# Designing a nanobody against PhnA

The target was the PhnA protein from Gammaproteobacteria.

Target sequence: MSKAREKHAERLEALSLLGKDLTRRSRAHCELCDAHGIKLAPYEVKPAQEAPDIEHTVFACEFCIGQLLKPKTFSTDHWRCLNTSVWSEIAPVQIVAVRVLKHLAVNVEWAADLYDQLYIAPEIAQRIDQGEM

Starting nanobody, numbered sequentially along the chain rather than by an antibody scheme: QVQLVESGGGLVQAGGSLRLSCAASGLDIILHTLGWFRQAPGKEREFVAAISIGGKTDYADSVKGRFTISRDNSKNTQYLQMNSLKPEDTAVYYCAAGDGPRFRRSEDYLYWGQGTQVTVSS

The two are predicted to dock like this:
């Protein structure tokens, strides 16, 4: 096993240890689209931290994670859920939601309108700008 | 590192026009709210114009109808077209970029240029 694969496996194991706390925080719902009754996984909010921690992790469904990994494939209809998630009091959730919204706002009118209505605390705004997704 | 660099300032007679440019490096302007502010000697910095990610614009009452903010995403540059200039438009003009949707609040802009002087003579 290469050093890179070993380090990746160690990080996945550390992320799995957050699963109980992430399930409790999310109430077993995708924190981005509110889907339930499906598999959820941790998604690390960029920039990467030295070690995984819950305040930089979102609990999300495979579809949301797949979208985040391929932003050019964003489904505008799917992301209507941002009408709720951009107001999340959970910082990592709000950060990812607003990053998605900003990308959609370039060409999607309802997303641009929603973005123009948001208040974003200065410390959250700084974190939003530290990464793309 | 993010840099915003203004250009296009100078001396112009009242009634004249100037176009300010603000070239960005280290960020994509298309993903930010963009703004212009100005500061005259002995006065507080004030809002001039802003453009949102979606292209909506906002202008200070004192410049509305005379100034136009725009952007060219392919050049990663924003512009302020200033027409019908008056002596009270004399100021240092600053470009800015931010993530907040509140166009008029300087506190919501994360990045600032160094400023370019505009002087309007009578």
């Amino acid at each position: 096993m290469s050093k890179a694969r070993e380090k990746h496996a160690e990080r996945l194991e550390a992320l799995s240890l957050l699963g109980k706390d992430l399930t409790r925080r999310s109430r077993a719902h995708c924190e981005l689209c509110d889907a339930h009754g499906i598999k959820l996984a941790p998604y690390e909010v960029k920039p990467a931290q030295e070690a995984p921690d819950i305040e930089h992790t979102v609990f999300a469904c495979e579809f949301c994670i797949g979208q985040l990994l391929k932003p050019k494939t964003f489904s505008t209809d799917h992301w209507r859920c941002l009408n709720t998630s951009v107001w999340s009091e959970i910082a990592p959730v709000q950060i990812v939601a607003v990053r998605v919204l900003k990308h959609l706002a370039v060409n999607v009118e309802w997303a641009a309108d929603l973005y123009d209505q948001l208040y974003i605390a200065p410390e959250i705004a700084q974190r939003i700008d530290q990464g793309e997704m | 590192q993010v840099q915003l660099v203004e250009s296009g300032g100078g001396l112009v007679q009242a009634g004249g026009s100037l176009r300010l440019s603000c070239a960005a490096s280290g960020l994509d302007i298309i993903l930010h709210t963009l703004g212009w502010f100005r500061q005259a000697p002995g006065k507080e910095r004030e809002f001039v114009a802003a453009i949102s990610i979606g292209g909506k614009t906002d202008y200070a009452d004192s410049v509305k109808g005379r100034f136009t903010i725009s952007r060219d995403n392919s050049k990663n540059t924003q512009y302020l077209q200033m027409n019908s200039l008056k002596p009270e438009d004399t100021a240092v003009y600053y470009c800015a970029a931010g993530d907040g949707p509140r166009f008029r609040r300087s506190e919501d802009y994360l990045y600032w240029g160094q400023g370019t002087q505009v002087t309007v003579s009578s």

All structures, and all verdicts on whether a change helped, hurt or left binding alone, were computed rather than measured.

## CDR1 and CDR2

Trial 1 changed Ile53 to Trp in the binder's CDR2, and the calculation strongly disfavored it relative to the starting design, which served as the first reference. Ile53 had rested against target Lys102, Ala105, Val106 and Tyr115, whereas the variant could not be placed reliably on the target. An isoleucine with so many neighbors probably fills the available space, leaving little room for the two rings of tryptophan.

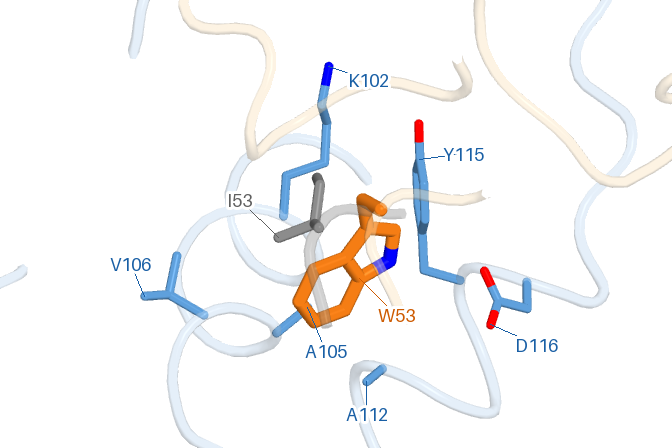
Ile53 to Trp beside target Lys102, Ala105, Val106, Ala112, Tyr115 and Asp116, with the old side chain in gray, the new one in orange and target residues in blue. Only one of the repeated predictions is pictured each time, with dashes for its possible hydrogen bonds; the discussion ignores those that don't recur across predictions.

Trial 2 combined Leu31 to Glu in CDR1 with Lys56 to Leu in CDR2, and the pair was predicted to be highly deleterious. Leu31 had packed against target Lys102 and His103 and formed a backbone hydrogen bond to Lys102, while Lys56 had made salt bridges with target Asp113 and Asp116. No dependable binding arrangement emerged for the variant. Putting a charge in place of a hydrophobic contact and removing an ion-pairing group could each be costly, but this trial could not separate them.

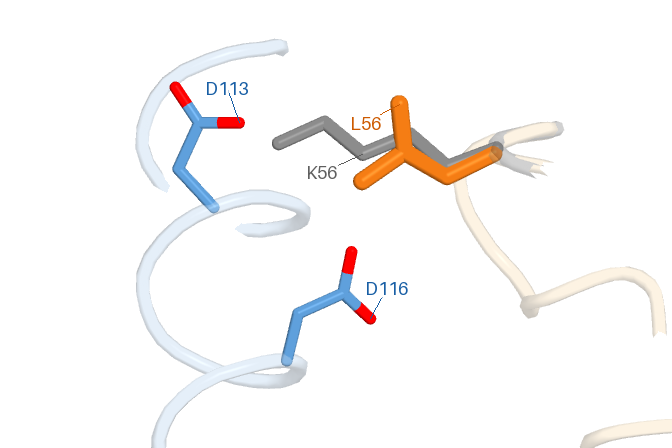
Lys56 to Leu near target Asp113 and Asp116, with the variant superimposed on the earlier design's pose.

Trial 3 paired Thr33 to Val in CDR1 with Lys56 to Asp, and the modelled interface deteriorated sharply. Thr33 had only grazed target Tyr115, and the model found no convincing position for the new binder. Valine resembles threonine in shape but lacks its hydroxyl, while aspartate would bring a negative charge toward the two target aspartates that lysine had attracted. Repulsion is a plausible explanation, although neither change was tested alone. The starting design remained the reference.

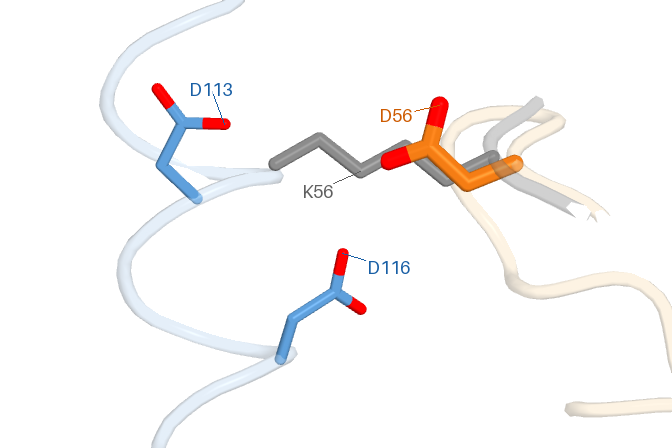
Lys56 to Asp alongside target Asp113 and Asp116.

## The center of CDR3

Trial 4 changed Phe103 to Ile, which was predicted to be neutral. The binder's phenylalanine had made only marginal contact with target Asp116, and isoleucine made no consistent contact at all. The aromatic ring apparently contributed little to the interface, and the reference was retained.

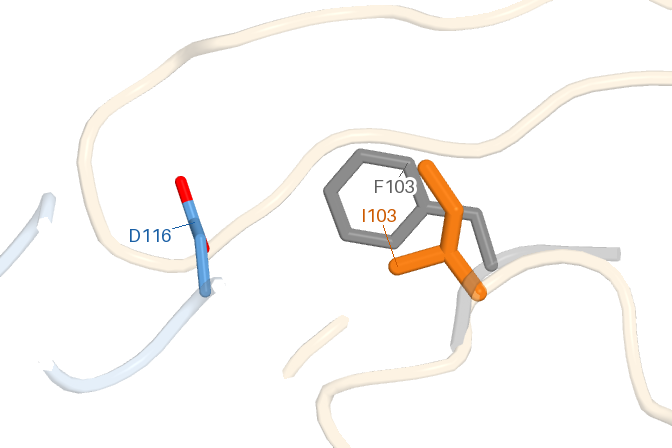
Phe103 to Ile near target Asp116.

Trial 5 introduced Asp99 to Arg together with Gly100 to Gln, and the calculation favored the combination. Asp99 had formed a salt bridge with target Lys102 and a backbone hydrogen bond to Tyr115, but it also lay close to the like-charged Asp129. Arg99 gave up those interactions, formed a salt bridge with Asp129, and packed along target Ala125, Gln126 and Asp129. Where Gly100 had scarcely reached target Tyr115, Gln100 lay against Tyr119 and Ile120 and hydrogen-bonded to the Ile120 backbone. Nearby, binder Pro101 gained contact with target Tyr115, and binder Leu110 lost contact with Gln126.

The gain may have come from turning a repulsion into an attraction, from giving an exposed stretch of target backbone a partner, or from both. The two changes were carried forward together as the new reference.

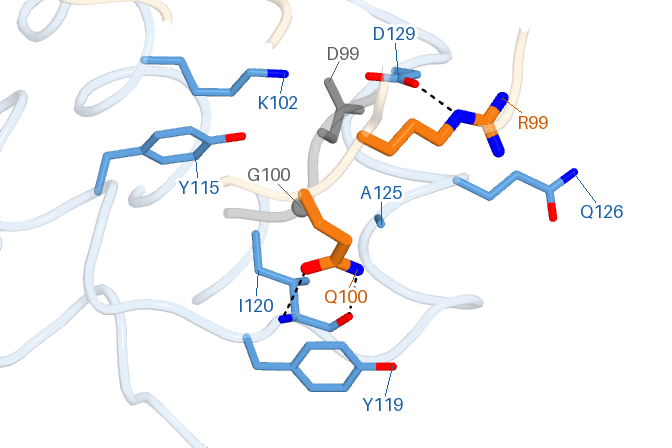
Asp99 to Arg and Gly100 to Gln among target Lys102, Tyr115, Tyr119, Ile120, Ala125, Gln126 and Asp129.

## Around the target's Tyr115

Trial 6 changed Ile53 to Val and made the binder much less likely to bind, by the model. The contacts of Ile53 with target Lys102, Ala105, Val106 and Tyr115 gave way to an uncertain overall placement. Valine keeps the branched, hydrophobic character of isoleucine and is only one carbon smaller. Together with the tryptophan result, this suggested a site that selects for size and shape, where hydrophobicity alone is insufficient.

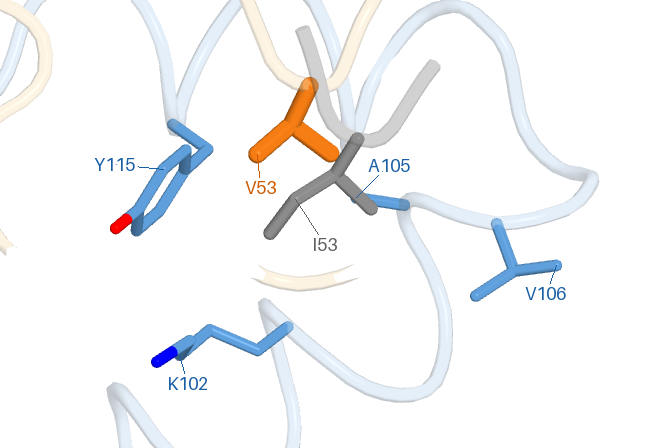
Ile53 to Val next to target Lys102, Ala105, Val106 and Tyr115.

Trial 7 made two changes in CDR3, Pro101 to Thr and Tyr111 to Asn, which together were strongly disfavored by the calculation. Pro101 had nestled against target Tyr115, Asp116 and Leu118, while Tyr111 made only light contact with Asp129 in this reference. The variant had no well-defined binding mode. Threonine lacks the ring that lets proline both pack and restrain a loop, but the loss of the tyrosine could also have mattered.

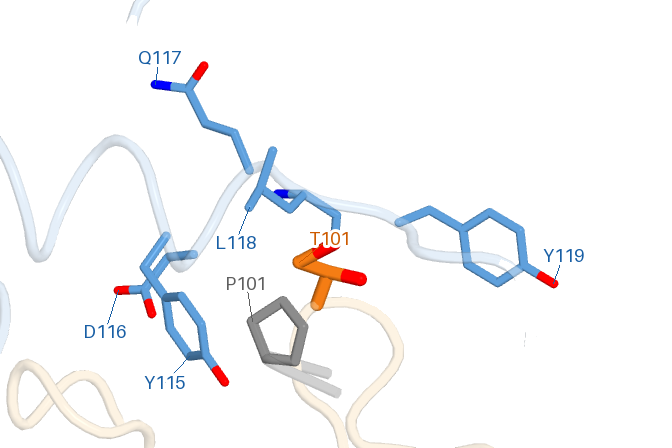
Pro101 to Thr near target Tyr115, Asp116, Gln117, Leu118 and Tyr119.

Trial 8 changed only Pro101 to Asp, and the change was predicted to be severely deleterious. Once again the packing against target Tyr115, Asp116 and Leu118 was replaced by an unreliable pose. Both substitutions at position 101 exchanged a rigid, nonpolar ring for a polar side chain, so lost packing or a looser loop could explain both results. Aspartate may additionally have been repelled by target Asp116. Pro101 stayed in the reference.

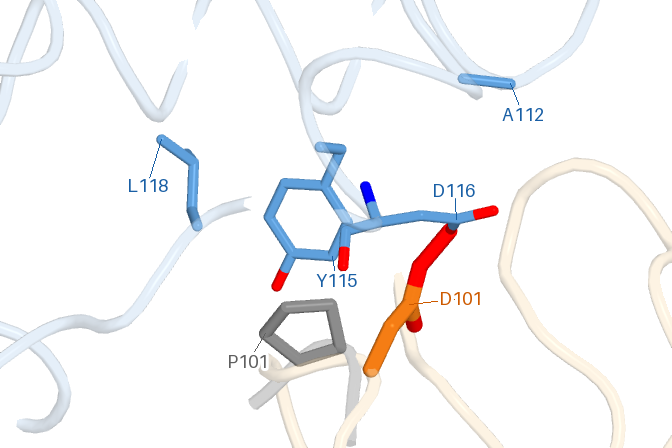
Pro101 to Asp near target Ala112, Tyr115, Asp116 and Leu118.

## Around the target's Val106 and Asp116

Trial 9 changed Gly54 to Asn in CDR2, and the modelled interface became far worse. Gly54 had brushed target Ala105, Val106 and Ala112, and with asparagine the model could not settle on a complex. Light contact does not always mean spare room. The glycine may let the loop approach the target closely, or permit a backbone shape that positions the adjacent Ile53.

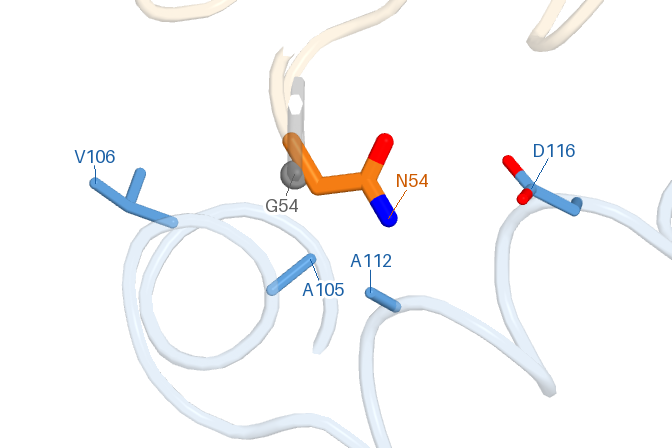
Gly54 to Asn facing target Ala105, Val106, Ala112 and Asp116.

Trial 10 tested Lys56 to Leu by itself, and it was predicted to be deleterious. The salt bridges to target Asp113 and Asp116 disappeared, leaving leucine in only glancing contact with Asp116. This supported a role for positive charge opposite the acidic pair. The penalty was smaller than in trial 2, hinting that Leu31 to Glu had added to that loss, although the two trials had different references.

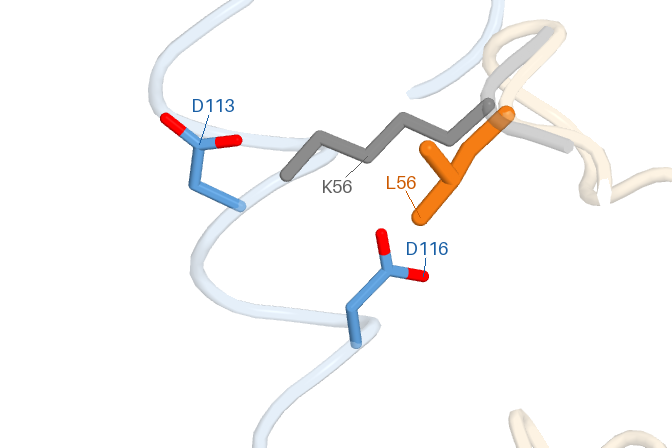
Lys56 to Leu opposite target Asp113 and Asp116.

Trial 11 changed Ile30 to Arg in CDR1, making the binder more likely to bind, by the model. Both residues packed against target Val106, which arginine can do through the hydrocarbon part of its side chain. No new salt bridge or hydrogen bond appeared, so the contacts did not explain the gain. Arg30 became part of the reference.

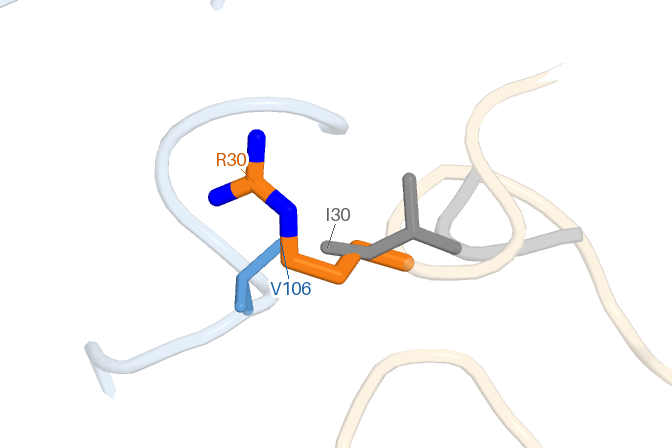
Ile30 to Arg beside target Val106.

Trial 12 changed Ser52 to Arg in CDR2, with a predicted effect that was neutral. Serine had hardly reached target Asp116, whereas arginine packed against it and formed a salt bridge. At the same time, binder Lys56 lost its own bridge to Asp116. One ion pair seems simply to have replaced another, which shows why a new contact must be weighed against what it displaces. The change was not kept.

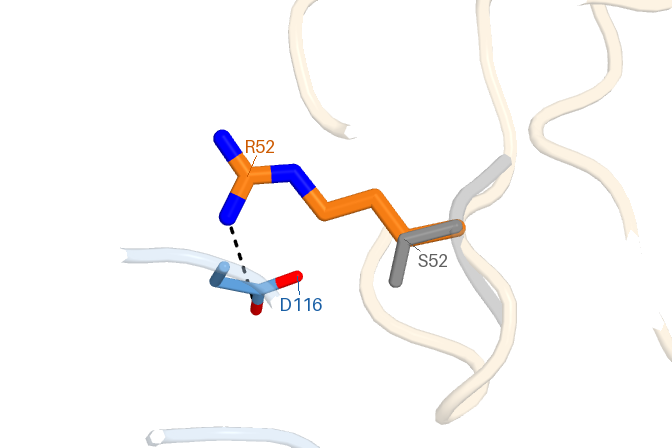
Ser52 to Arg next to target Asp116.

## CDR3 and the neighboring loops

Trial 13 changed Gln100 to Phe, which the calculation heavily disfavored. Gln100 had packed against target Ile120 and hydrogen-bonded to its backbone, and the variant could not be positioned with confidence. Phenylalanine cannot supply that side-chain bond. Because the starting design had formed a complex with glycine here, the bulk of a rigid ring probably also counted against it.

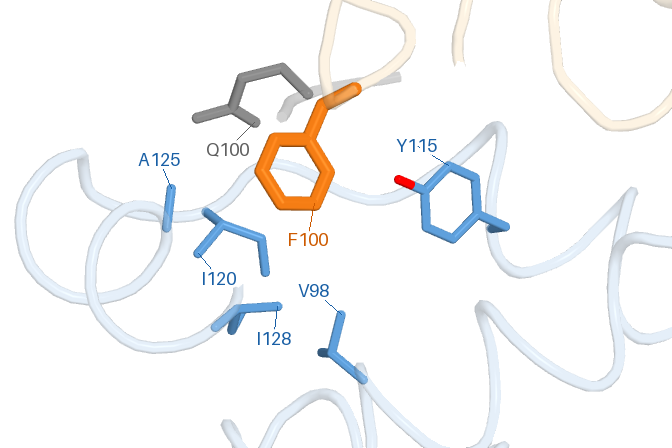
Gln100 to Phe among target Val98, Tyr115, Ile120, Ala125 and Ile128.

Trial 14 changed Leu110 to Tyr in CDR3 and was predicted to be beneficial. By this stage Leu110 made only slight contact with target Asp129, and tyrosine had no persistent contact with the target. Any benefit may have been indirect, perhaps through the conformation of the loop, but the contacts offered no explanation. The Tyr110 variant became the reference.

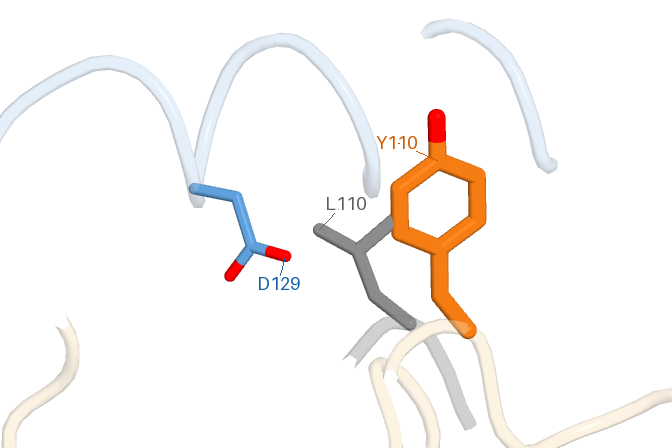
Leu110 to Tyr in the vicinity of target Asp129.

Trial 15 combined Ser52 to Arg with Arg105 to Gly in CDR3, and the modelled interface was about as good as before. Arg52 again turned a marginal contact with target Asp116 into a salt bridge, while neither residue at binder position 105 engaged the target steadily. Elsewhere, binder Arg102 lost a hydrogen bond to the backbone of target Leu118. The gain and loss may have offset each other, and neither change was adopted.

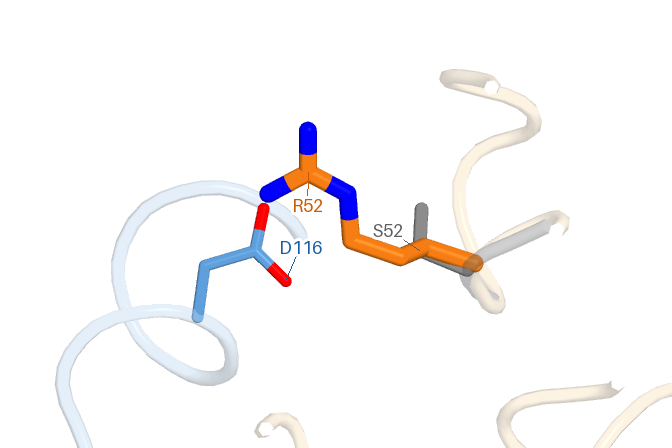
Ser52 to Arg near target Asp116.

Trial 16 joined Leu31 to Tyr with Arg99 to Tyr, and the pair was predicted to be strongly deleterious. Tyr31 preserved the backbone hydrogen bond to target Lys102 and the packing against Lys102 and His103, and it also reached Val106. Tyr99 still lay along target Ala125, Gln126 and Asp129 and gained a backbone hydrogen bond to Tyr115, but the salt bridge to Asp129 was gone. Binder Arg102 also lost its bond to the target's Leu118 backbone. These missing polar interactions may have outweighed the added contacts, though the penalty could not be assigned to either change alone. The reference was unchanged.

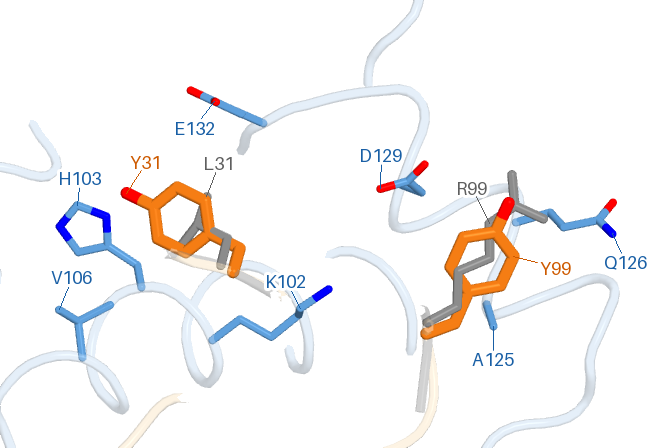
Arg99 to Tyr and Leu31 to Tyr with target Lys102, His103, Val106, Ala125, Gln126, Asp129 and Glu132.

## The complex as a whole

The best design came from trial 14 and carried four changes: Ile30 to Arg, Asp99 to Arg, Gly100 to Gln and Leu110 to Tyr. Its interface was modelled with confidence, and it was much more likely to bind than the starting nanobody, by the model.

Final sequence: QVQLVESGGGLVQAGGSLRLSCAASGLDIRLHTLGWFRQAPGKEREFVAAISIGGKTDYADSVKGRFTISRDNSKNTQYLQMNSLKPEDTAVYYCAAGRQPRFRRSEDYYYWGQGTQVTVSS

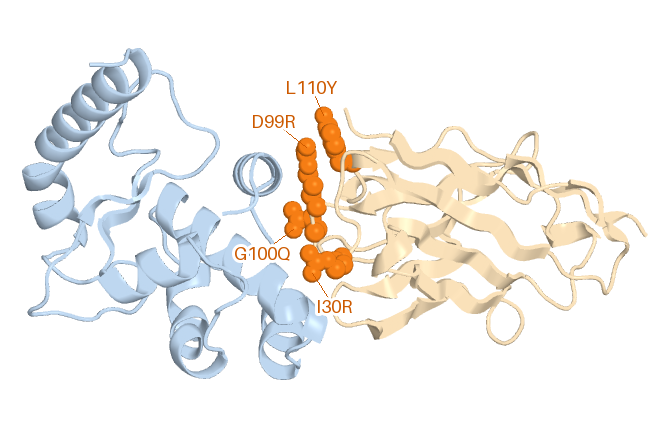
The final complex, with the target in pale blue, the binder in pale orange and the side chains that differ from the start as orange spheres.

On the target surface formed by Lys102, His103, Ala105, Val106 and Tyr115, the predictions favored closely fitted nonpolar groups. Binder position 53 called for isoleucine over both a larger and a smaller residue, with glycine beside it at 54. Leu31 supplied further packing and a backbone hydrogen bond, and was replaced only in disfavored pairs.

Along target Tyr115 to Ile120, the predictions favored the compact ring of Pro101 and the hydrogen-bonding amide of Gln100. Binder Arg102 added bonds to the backbone of target Asp116 and Leu118 in the final model. At target Asp129, the favored designs offered the positive charge of Arg99, supported by a hydrogen bond from Tyr111. Lysine was preferred at binder position 56, near target Asp113 and Asp116, although its salt bridges were not among the final model's main contacts. Arg30 and Tyr110 were also favored, for reasons the contacts did not reveal.

The calculations argued against resizing Ile53, adding a side chain at 54, placing an aromatic ring at 100, replacing Pro101 with a polar residue, or presenting negative charge to the target's aspartates. A second positive group directed at Asp116 brought no predicted advantage.